# Shaping a minibinder for a ribonuclease HI family protein

An exposed strand edge poses a mixed chemical problem: its backbone offers hydrogen bonds, while the side chains around it range from oily to charged. On this ribonuclease HI family protein from Bacillota, a 75-residue minibinder meets such an edge with a strand, a helix and several loops. All structures and outcomes here are computed predictions, untested by experiment.

Target sequence: MRTIMYIDGASRGNPGPASCAAVILSEGVPEREIGLFIGTTTNNVAEYAALILGLQEAKDLGSEEVVIFSDSNLCVQQIKGEFKVSSPNLSPLHKKATELLKGFSHWEIHHIPREKNERADSLTDRILDLERLISKELNS

Starting binder and first lead: MNIDIEIKFEEKDPEIEEELLRRIARTIVELVLENGINSGDEEVALVDGTDYLMKKERKGNTITVTIKKLRKYSQ

The two are predicted to dock like this:
């Protein structure tokens, strides 16, 4: 089974309130949209969280092959081994993502422009808007 | 240190994909514990158009995640 995913990580501030999302498209199964609020962190951490979220779901679906689209060139190039991972905040996430990728018989990761990632981007924004609304109600 | 993760649903609901939500809740806890992401006690999750609130509580070596379906905010 082959899975295609679109991932996005977002923060409002860098660092700031952050979310991650994955849109997961697998042959013969319904599409899946997952978004999470992940607290206060950076854009780059949020993007890696989105990658890990999507890979874990693809693995649990029994996918053998995965194709990943991300609008973060840094994340894409670090996963491909083209850029160094020097940040202490990213190194453990990069290691986790790479370990998950080894579980697939084939994987690809591709950088795409943000305007081609609108579905995942909308999920990250929705999560941040909703978290803000709920936080106001719980803290009032 | 060994941390136990318990996942509970606030109420039984046959429309909820419990196994998927358990996996998502474990991912949140692992991101917090292994990677220093500080999300506080409550997180919002969106799964296939439905919103959930995930409340984390730590007592000793156990983290309990209680999952609640949010019906009003999905509309």
């Amino acid at each position: 089974m082959r899975t295609i995913m679109y991932i996005d990580g977002a923060s409002r501030g860098n660092p700031g309130p952050a979310s991650c999302a994955a849109v997961i498209l697998s042959e013969g199964v319904p599409e899946r949209e997952i978004g999470l609020f992940i607290g206060t962190t950076t854009n780059n951490v949020a993007e890696y969280a989105a990658l890990i979220l999507g890979l874990q779901e693809a693995k649990d679906l029994g996918s053998e092959e995965v194709v990943i689209f991300s609008d973060s060139n840094l994340c894409v190039q670090q996963i491909k081994g083209e850029f160094k991972v020097s940040s202490p905040n990213l190194s453990p996430l990069h290691k986790k993502a790479t370990e998950l990728l080894k579980g697939f018989s084939h994987w690809e990761i591709h950088h795409i422009p943000r305007e081609k990632n609108e579905r995942a981007d909308s999920l990250t924004d929705r999560i941040l808007d909703l978290e803000r609304l709920i936080s106001k109600e719980l803290n009032s | 240190m060994n941390i136990d993760i318990e996942i509970k649903f606030e109420e039984k609901d046959p429309e909820i994909e419990e196994e998927l939500l358990r996996r998502i809740a474990r991912t949140i806890v692992e991101l917090v514990l292994e990677n220093g992401i500080n999300s506080g006690d409550e997180e919002v999750a969106l799964v296939d158009g439905t919103d959930y609130l995930m409340k984390k509580e730590r007592k000793g070596n156990t983290i309990t995640v209680t999952i609640k379906k949010l019906r009003k905010y999905s509309q």

## Asp48→Glu/Tyr73→Glu

Problem: How do two loop glutamates, Asp48→Glu/Tyr73→Glu, fare?

Solution: Predicted binding is greatly reduced. Asp48 originally forms a salt bridge with target Arg32, while Tyr73 covers target Leu130, Leu133 and Ile134. The variant cannot be placed reliably, leaving the cause unresolved.

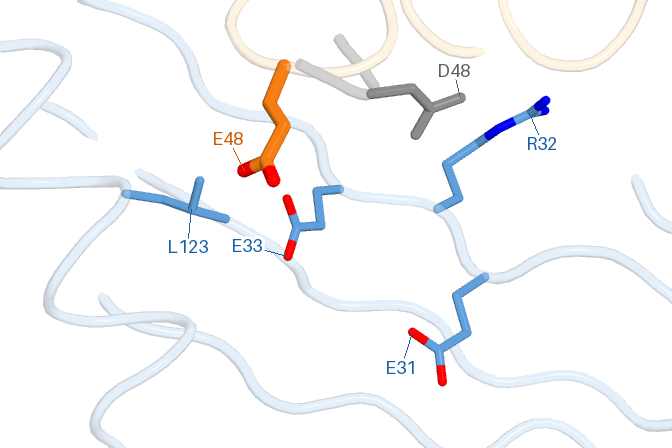
Asp48→Glu overlaid on the earlier pose near target Arg32 and Glu33, with the old side chain gray, the new orange and target residues blue. In every panel, a dashed line is a polar contact in that particular model; the text goes by what most predictions agree on, which may be fewer bonds.

## Glu42→Lys/Asp51→Ile

Problem: What happens when Glu42→Lys/Asp51→Ile removes two acids?

Solution: Predicted binding improves, making this the current lead. Lys42 rests against target Leu138, which glutamate only grazes. Ile51 gives up a salt bridge to target Arg126 but stays against Leu130. Better nonpolar contact may explain the gain, though neither replacement is isolated.

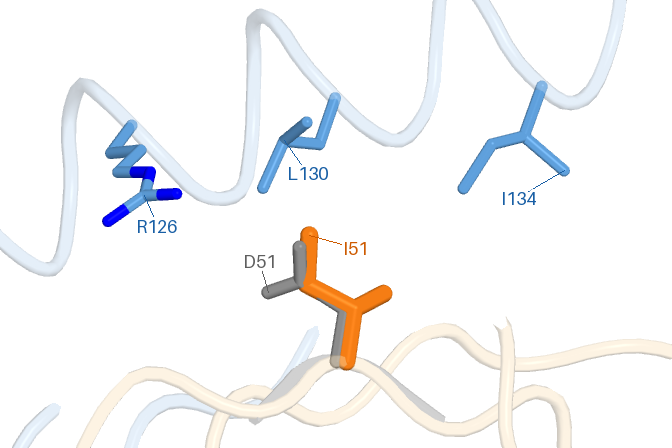
Asp51→Ile beside target Arg126, Leu130 and Ile134.

## Val44→Ile/Ala45→Lys

Problem: How does the pairing strand respond to Val44→Ile/Ala45→Lys?

Solution: The variant ranks far lower. In the lead, Val44 bonds to the backbone of target Phe37, and Ala45 sits near target Gly35, Leu36 and Ile127. Larger side chains might crowd this seam, but no dependable structure emerges to show it.

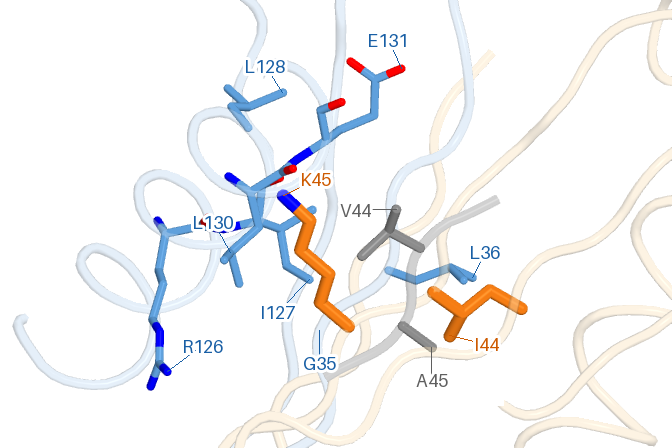
Val44→Ile/Ala45→Lys overlaid on the earlier pose near target Gly35, Leu36 and Ile127.

## Ile37→His/Val44→Ser

Problem: What does the added polarity of Ile37→His/Val44→Ser do?

Solution: It is predicted to weaken binding. His37 trades contact with target Val45 for a hydrogen bond to the Ile38 backbone. Ser44 bonds to target Glu131 but leaves Ile134. The new bonds apparently do not repay the lost packing.

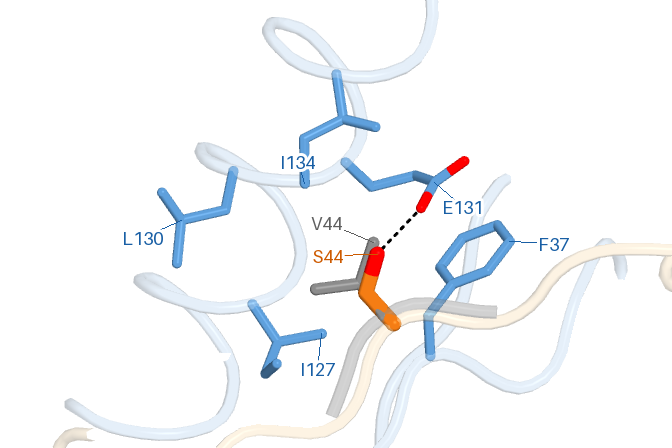
Val44→Ser near target Phe37, Glu131 and Ile134.

## Leu31→Met/Leu70→Glu

Problem: Does exchanging two leucines, Leu31→Met/Leu70→Glu, matter?

Solution: Predicted binding is essentially unchanged, so the lead stays. In the helix, methionine meets target Ala49 and Ile52 as leucine does. Glu70 largely withdraws from target Ile134, without evident net cost.

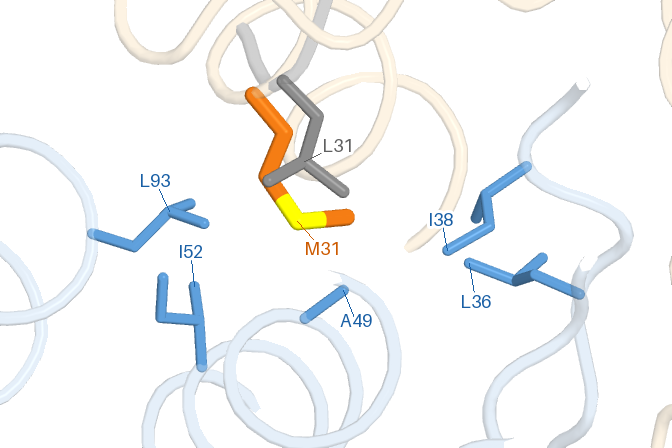
Leu31→Met among target Ile38, Ala49 and Ile52.

## Leu46→Lys

Problem: What follows when Leu46→Lys puts a charge on the strand?

Solution: It ranks about level and is not kept. Backbone pairing with target Gly35 survives, while packing shifts from target Arg126 and Ile127 to Leu123. Lysine's hydrocarbon stem may compensate for bringing its charge near that arginine.

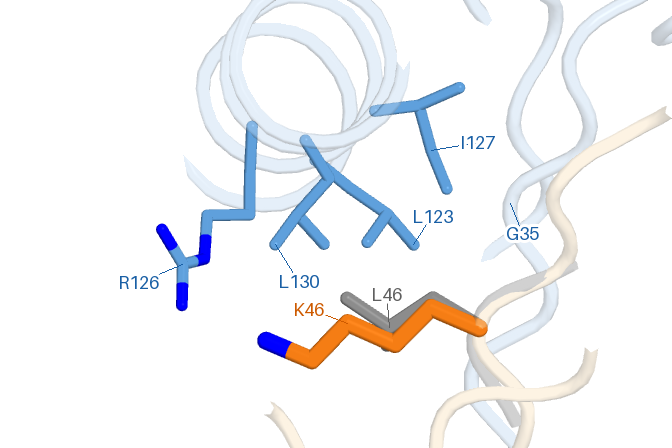
Leu46→Lys near target Gly35, Leu123 and Arg126.

## Gln75→Gly

Problem: Does trimming the last residue, Gln75→Gly, have an effect?

Solution: Predicted binding holds steady, and the lead remains. Glutamine only brushes target Arg126, so glycine, with no lasting contact, probably forfeits little.

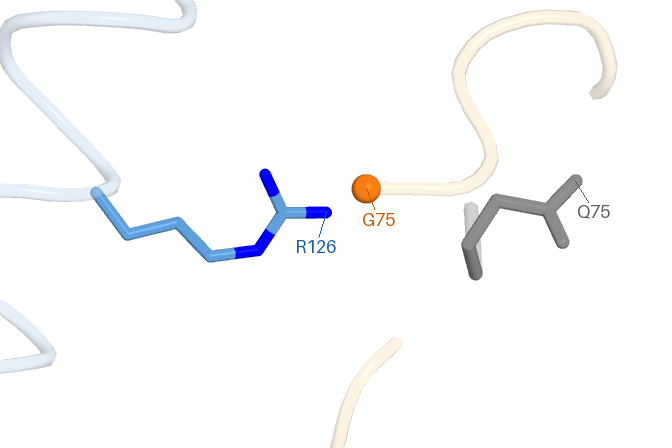
Gln75→Gly near target Arg126, with the old binder overlaid on the new pose.

## Thr27→Ile

Problem: How does a greasier helix face, through Thr27→Ile, compare?

Solution: The ranking hardly moves, and threonine stays. Isoleucine sits more firmly against target Leu53 and Gln56, but binder Glu34 loses its salt bridge to target Lys96, possibly cancelling the benefit.

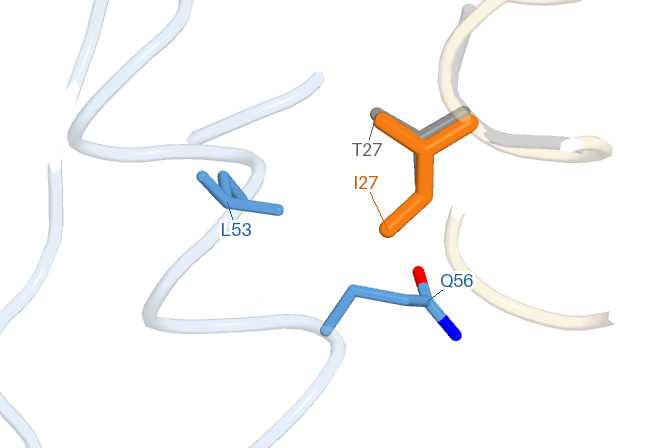
Thr27→Ile beside target Leu53 and Gln56.

## Ile28→His

Problem: What does a polar ring in the helix, Ile28→His, bring?

Solution: The replacement is predicted to strengthen binding and joins the current lead. Histidine keeps isoleucine's contact with target Leu36 and also reaches Ile38. Its flat ring may span these two strand side chains better.

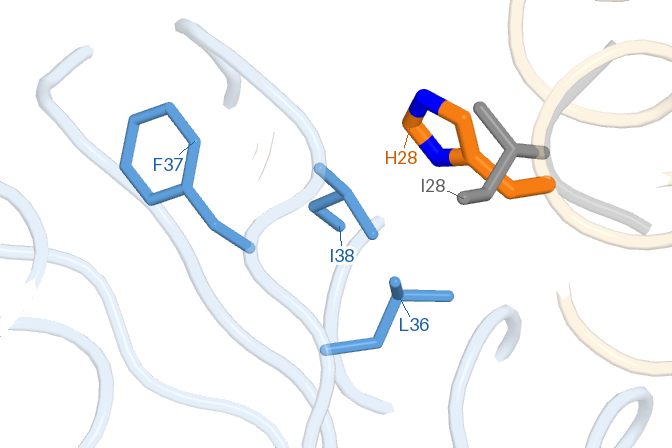
Ile28→His against target Leu36, Phe37 and Ile38.

## His28→Glu/Tyr73→Arg

Problem: What if His28→Glu/Tyr73→Arg swaps two rings for charges?

Solution: Predicted binding is reduced. Glu28 touches target Leu36 but no longer Ile38. Arg73 finds no steady partner, surrendering tyrosine's hydrophobic patch and its hydrogen bond to target Glu137. Either loss could be responsible.

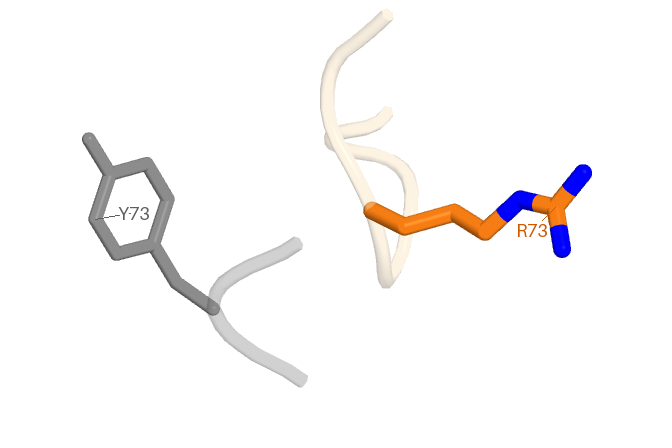
Tyr73→Arg, with the old binder overlaid on the new pose and no target residue close enough to draw.

## Glu43→Phe

Problem: How does Glu43→Phe change the strand's fit?

Solution: This variant ranks higher and becomes the current lead. Glutamate merely skims the target strand, whereas phenylalanine lies against its Leu36 and Phe37. Binder Leu31 and Val32 now reach target Ile38, and binder His28 bonds to the target's Phe37 backbone. The ring plausibly completes a nonpolar cluster shared by both proteins.

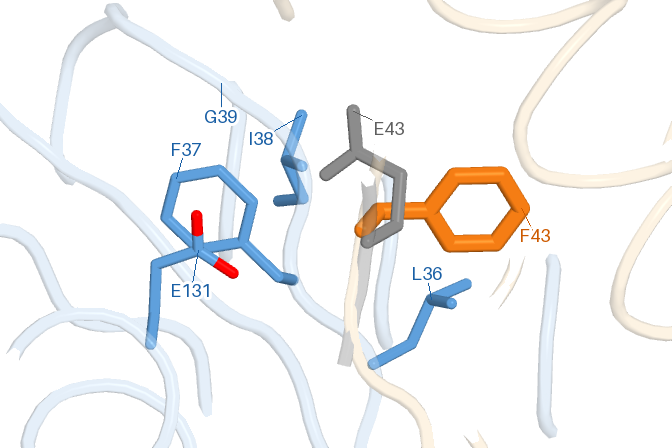
Glu43→Phe beside target Leu36, Phe37 and Ile38.

## Val44→Asn/Asp48→Trp

Problem: Where does Val44→Asn/Asp48→Trp land?

Solution: It ranks far below the lead. Both positions keep their backbone bonds, but Asn44 exchanges packing against target Leu130 and Glu131 for a hydrogen bond to the latter, and Trp48 abandons the salt bridge to target Arg32. Contacts around target Ile38 also disappear, suggesting wider loosening.

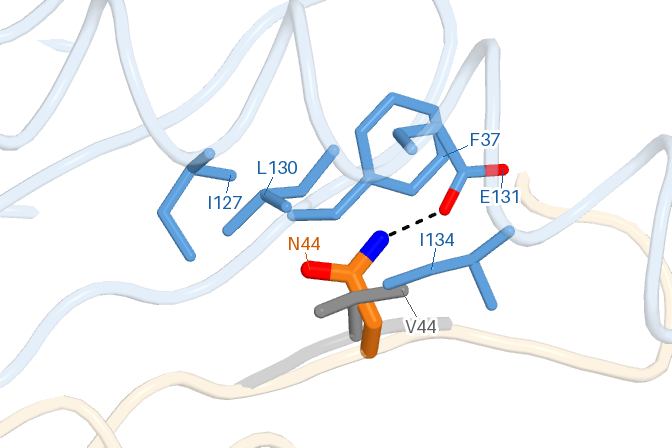
Val44→Asn near target Phe37, Leu130 and Glu131.

## Ile37→Ala

Problem: What comes of shortening a loop side chain with Ile37→Ala?

Solution: Predicted binding weakens. Isoleucine nestles against target Ile38, Gly39 and Thr41, while alanine scarcely reaches this stretch. Nonpolar bulk seems useful here, consistent with the earlier variant containing His37.

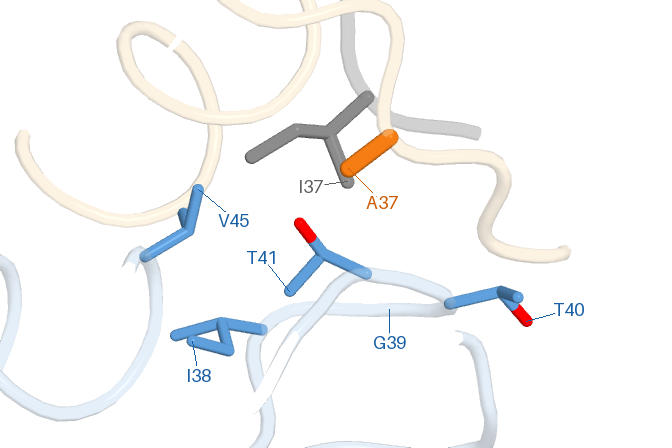
Ile37→Ala near target Ile38, Gly39 and Thr41.

## Leu20→Ser

Problem: How does the helix take Leu20→Ser?

Solution: Predicted binding is about the same, and leucine stays. Serine hydrogen-bonds to target Arg32 where leucine leans against it. Arginine, with its nonpolar stem and polar tip, apparently accepts either partner.

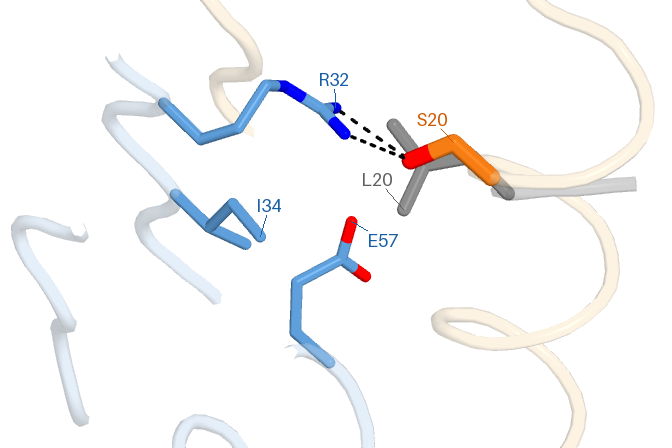
Leu20→Ser near target Arg32, Ile34 and Glu57.

## Lys72→His

Problem: Does the loop replacement Lys72→His shift anything?

Solution: The two designs rank alike, so lysine remains. Neither side chain holds a persistent target contact here, which probably explains the indifference.

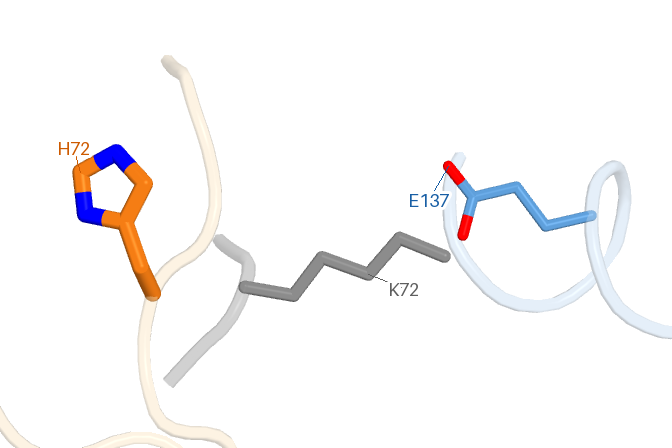
Lys72→His near target Glu137.

## Asn38→Thr

Problem: What does the polar exchange Asn38→Thr do?

Solution: It leaves predicted binding little changed and is not adopted. Both residues bond to target Thr40 backbone to backbone, an interaction that need not depend on the side chain.

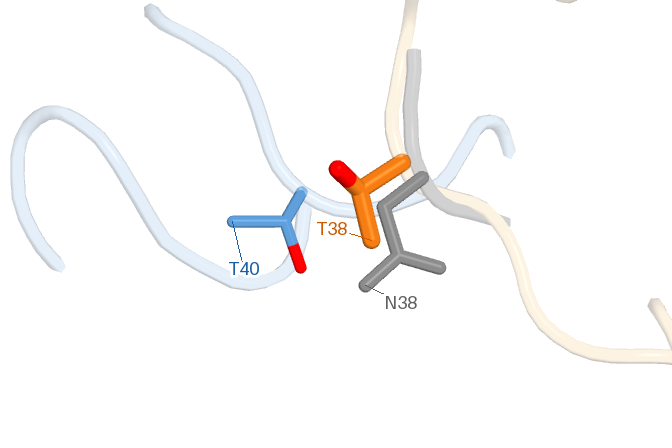
Asn38→Thr beside target Thr40.

## Ile51→Trp

Problem: How does the much larger ring of Ile51→Trp fare?

Solution: It roughly ties with the lead, which stays. Tryptophan extends beyond target Leu130 to Arg126 and Ile127, but binder Leu46 loses those same two partners. Contact appears to be redistributed rather than added.

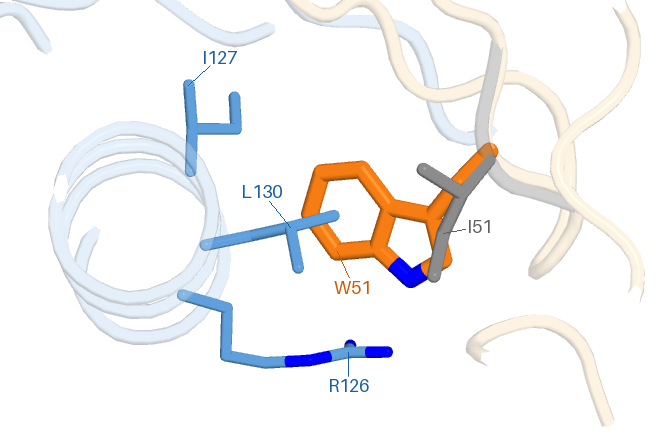
Ile51→Trp against target Arg126, Ile127 and Leu130.

## Ile28→His/Glu42→Lys/Glu43→Phe/Asp51→Ile

The best design overall carries these four replacements. It ranks far above the start, and its interface is confidently predicted.

Final sequence: MNIDIEIKFEEKDPEIEEELLRRIARTHVELVLENGINSGDKFVALVDGTIYLMKKERKGNTITVTIKKLRKYSQ

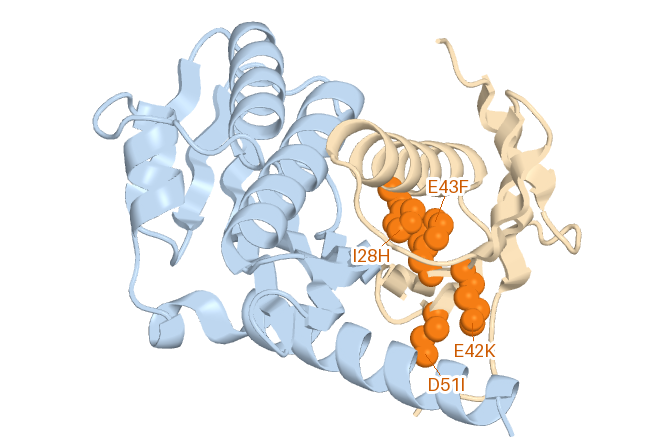
The final complex, with the target pale blue, the binder pale orange and side chains that differ from the start as orange spheres.

## What this target wants

The predictions favor backbone pairing from binder positions 44, 46 and 48 to target Phe37, Gly35 and Glu33, flanked by close packing. On one side, binder His28 and Phe43 supply rings, and Ile37 nonpolar bulk, around target Leu36 to Ile38. These three preferences each have support from a single replacement.

On the other side, the target helix bearing Leu130 appears to suit a compact, nonpolar Val44, a hydrophobic residue at 51, Tyr73's ring and Lys42. Binder Asp48 provides a short acid for target Arg32. These readings are less certain because they rest largely on paired replacements.

The predictions discourage shrinking Ile37 and, more tentatively, making Val44 polar, enlarging positions 44 and 45 together, replacing Asp48 or putting a charge at 73. Binder positions 20, 27, 38, 46, 72 and 75 tolerate the replacements tried, and an added contact appears to offer little when it displaces an existing one.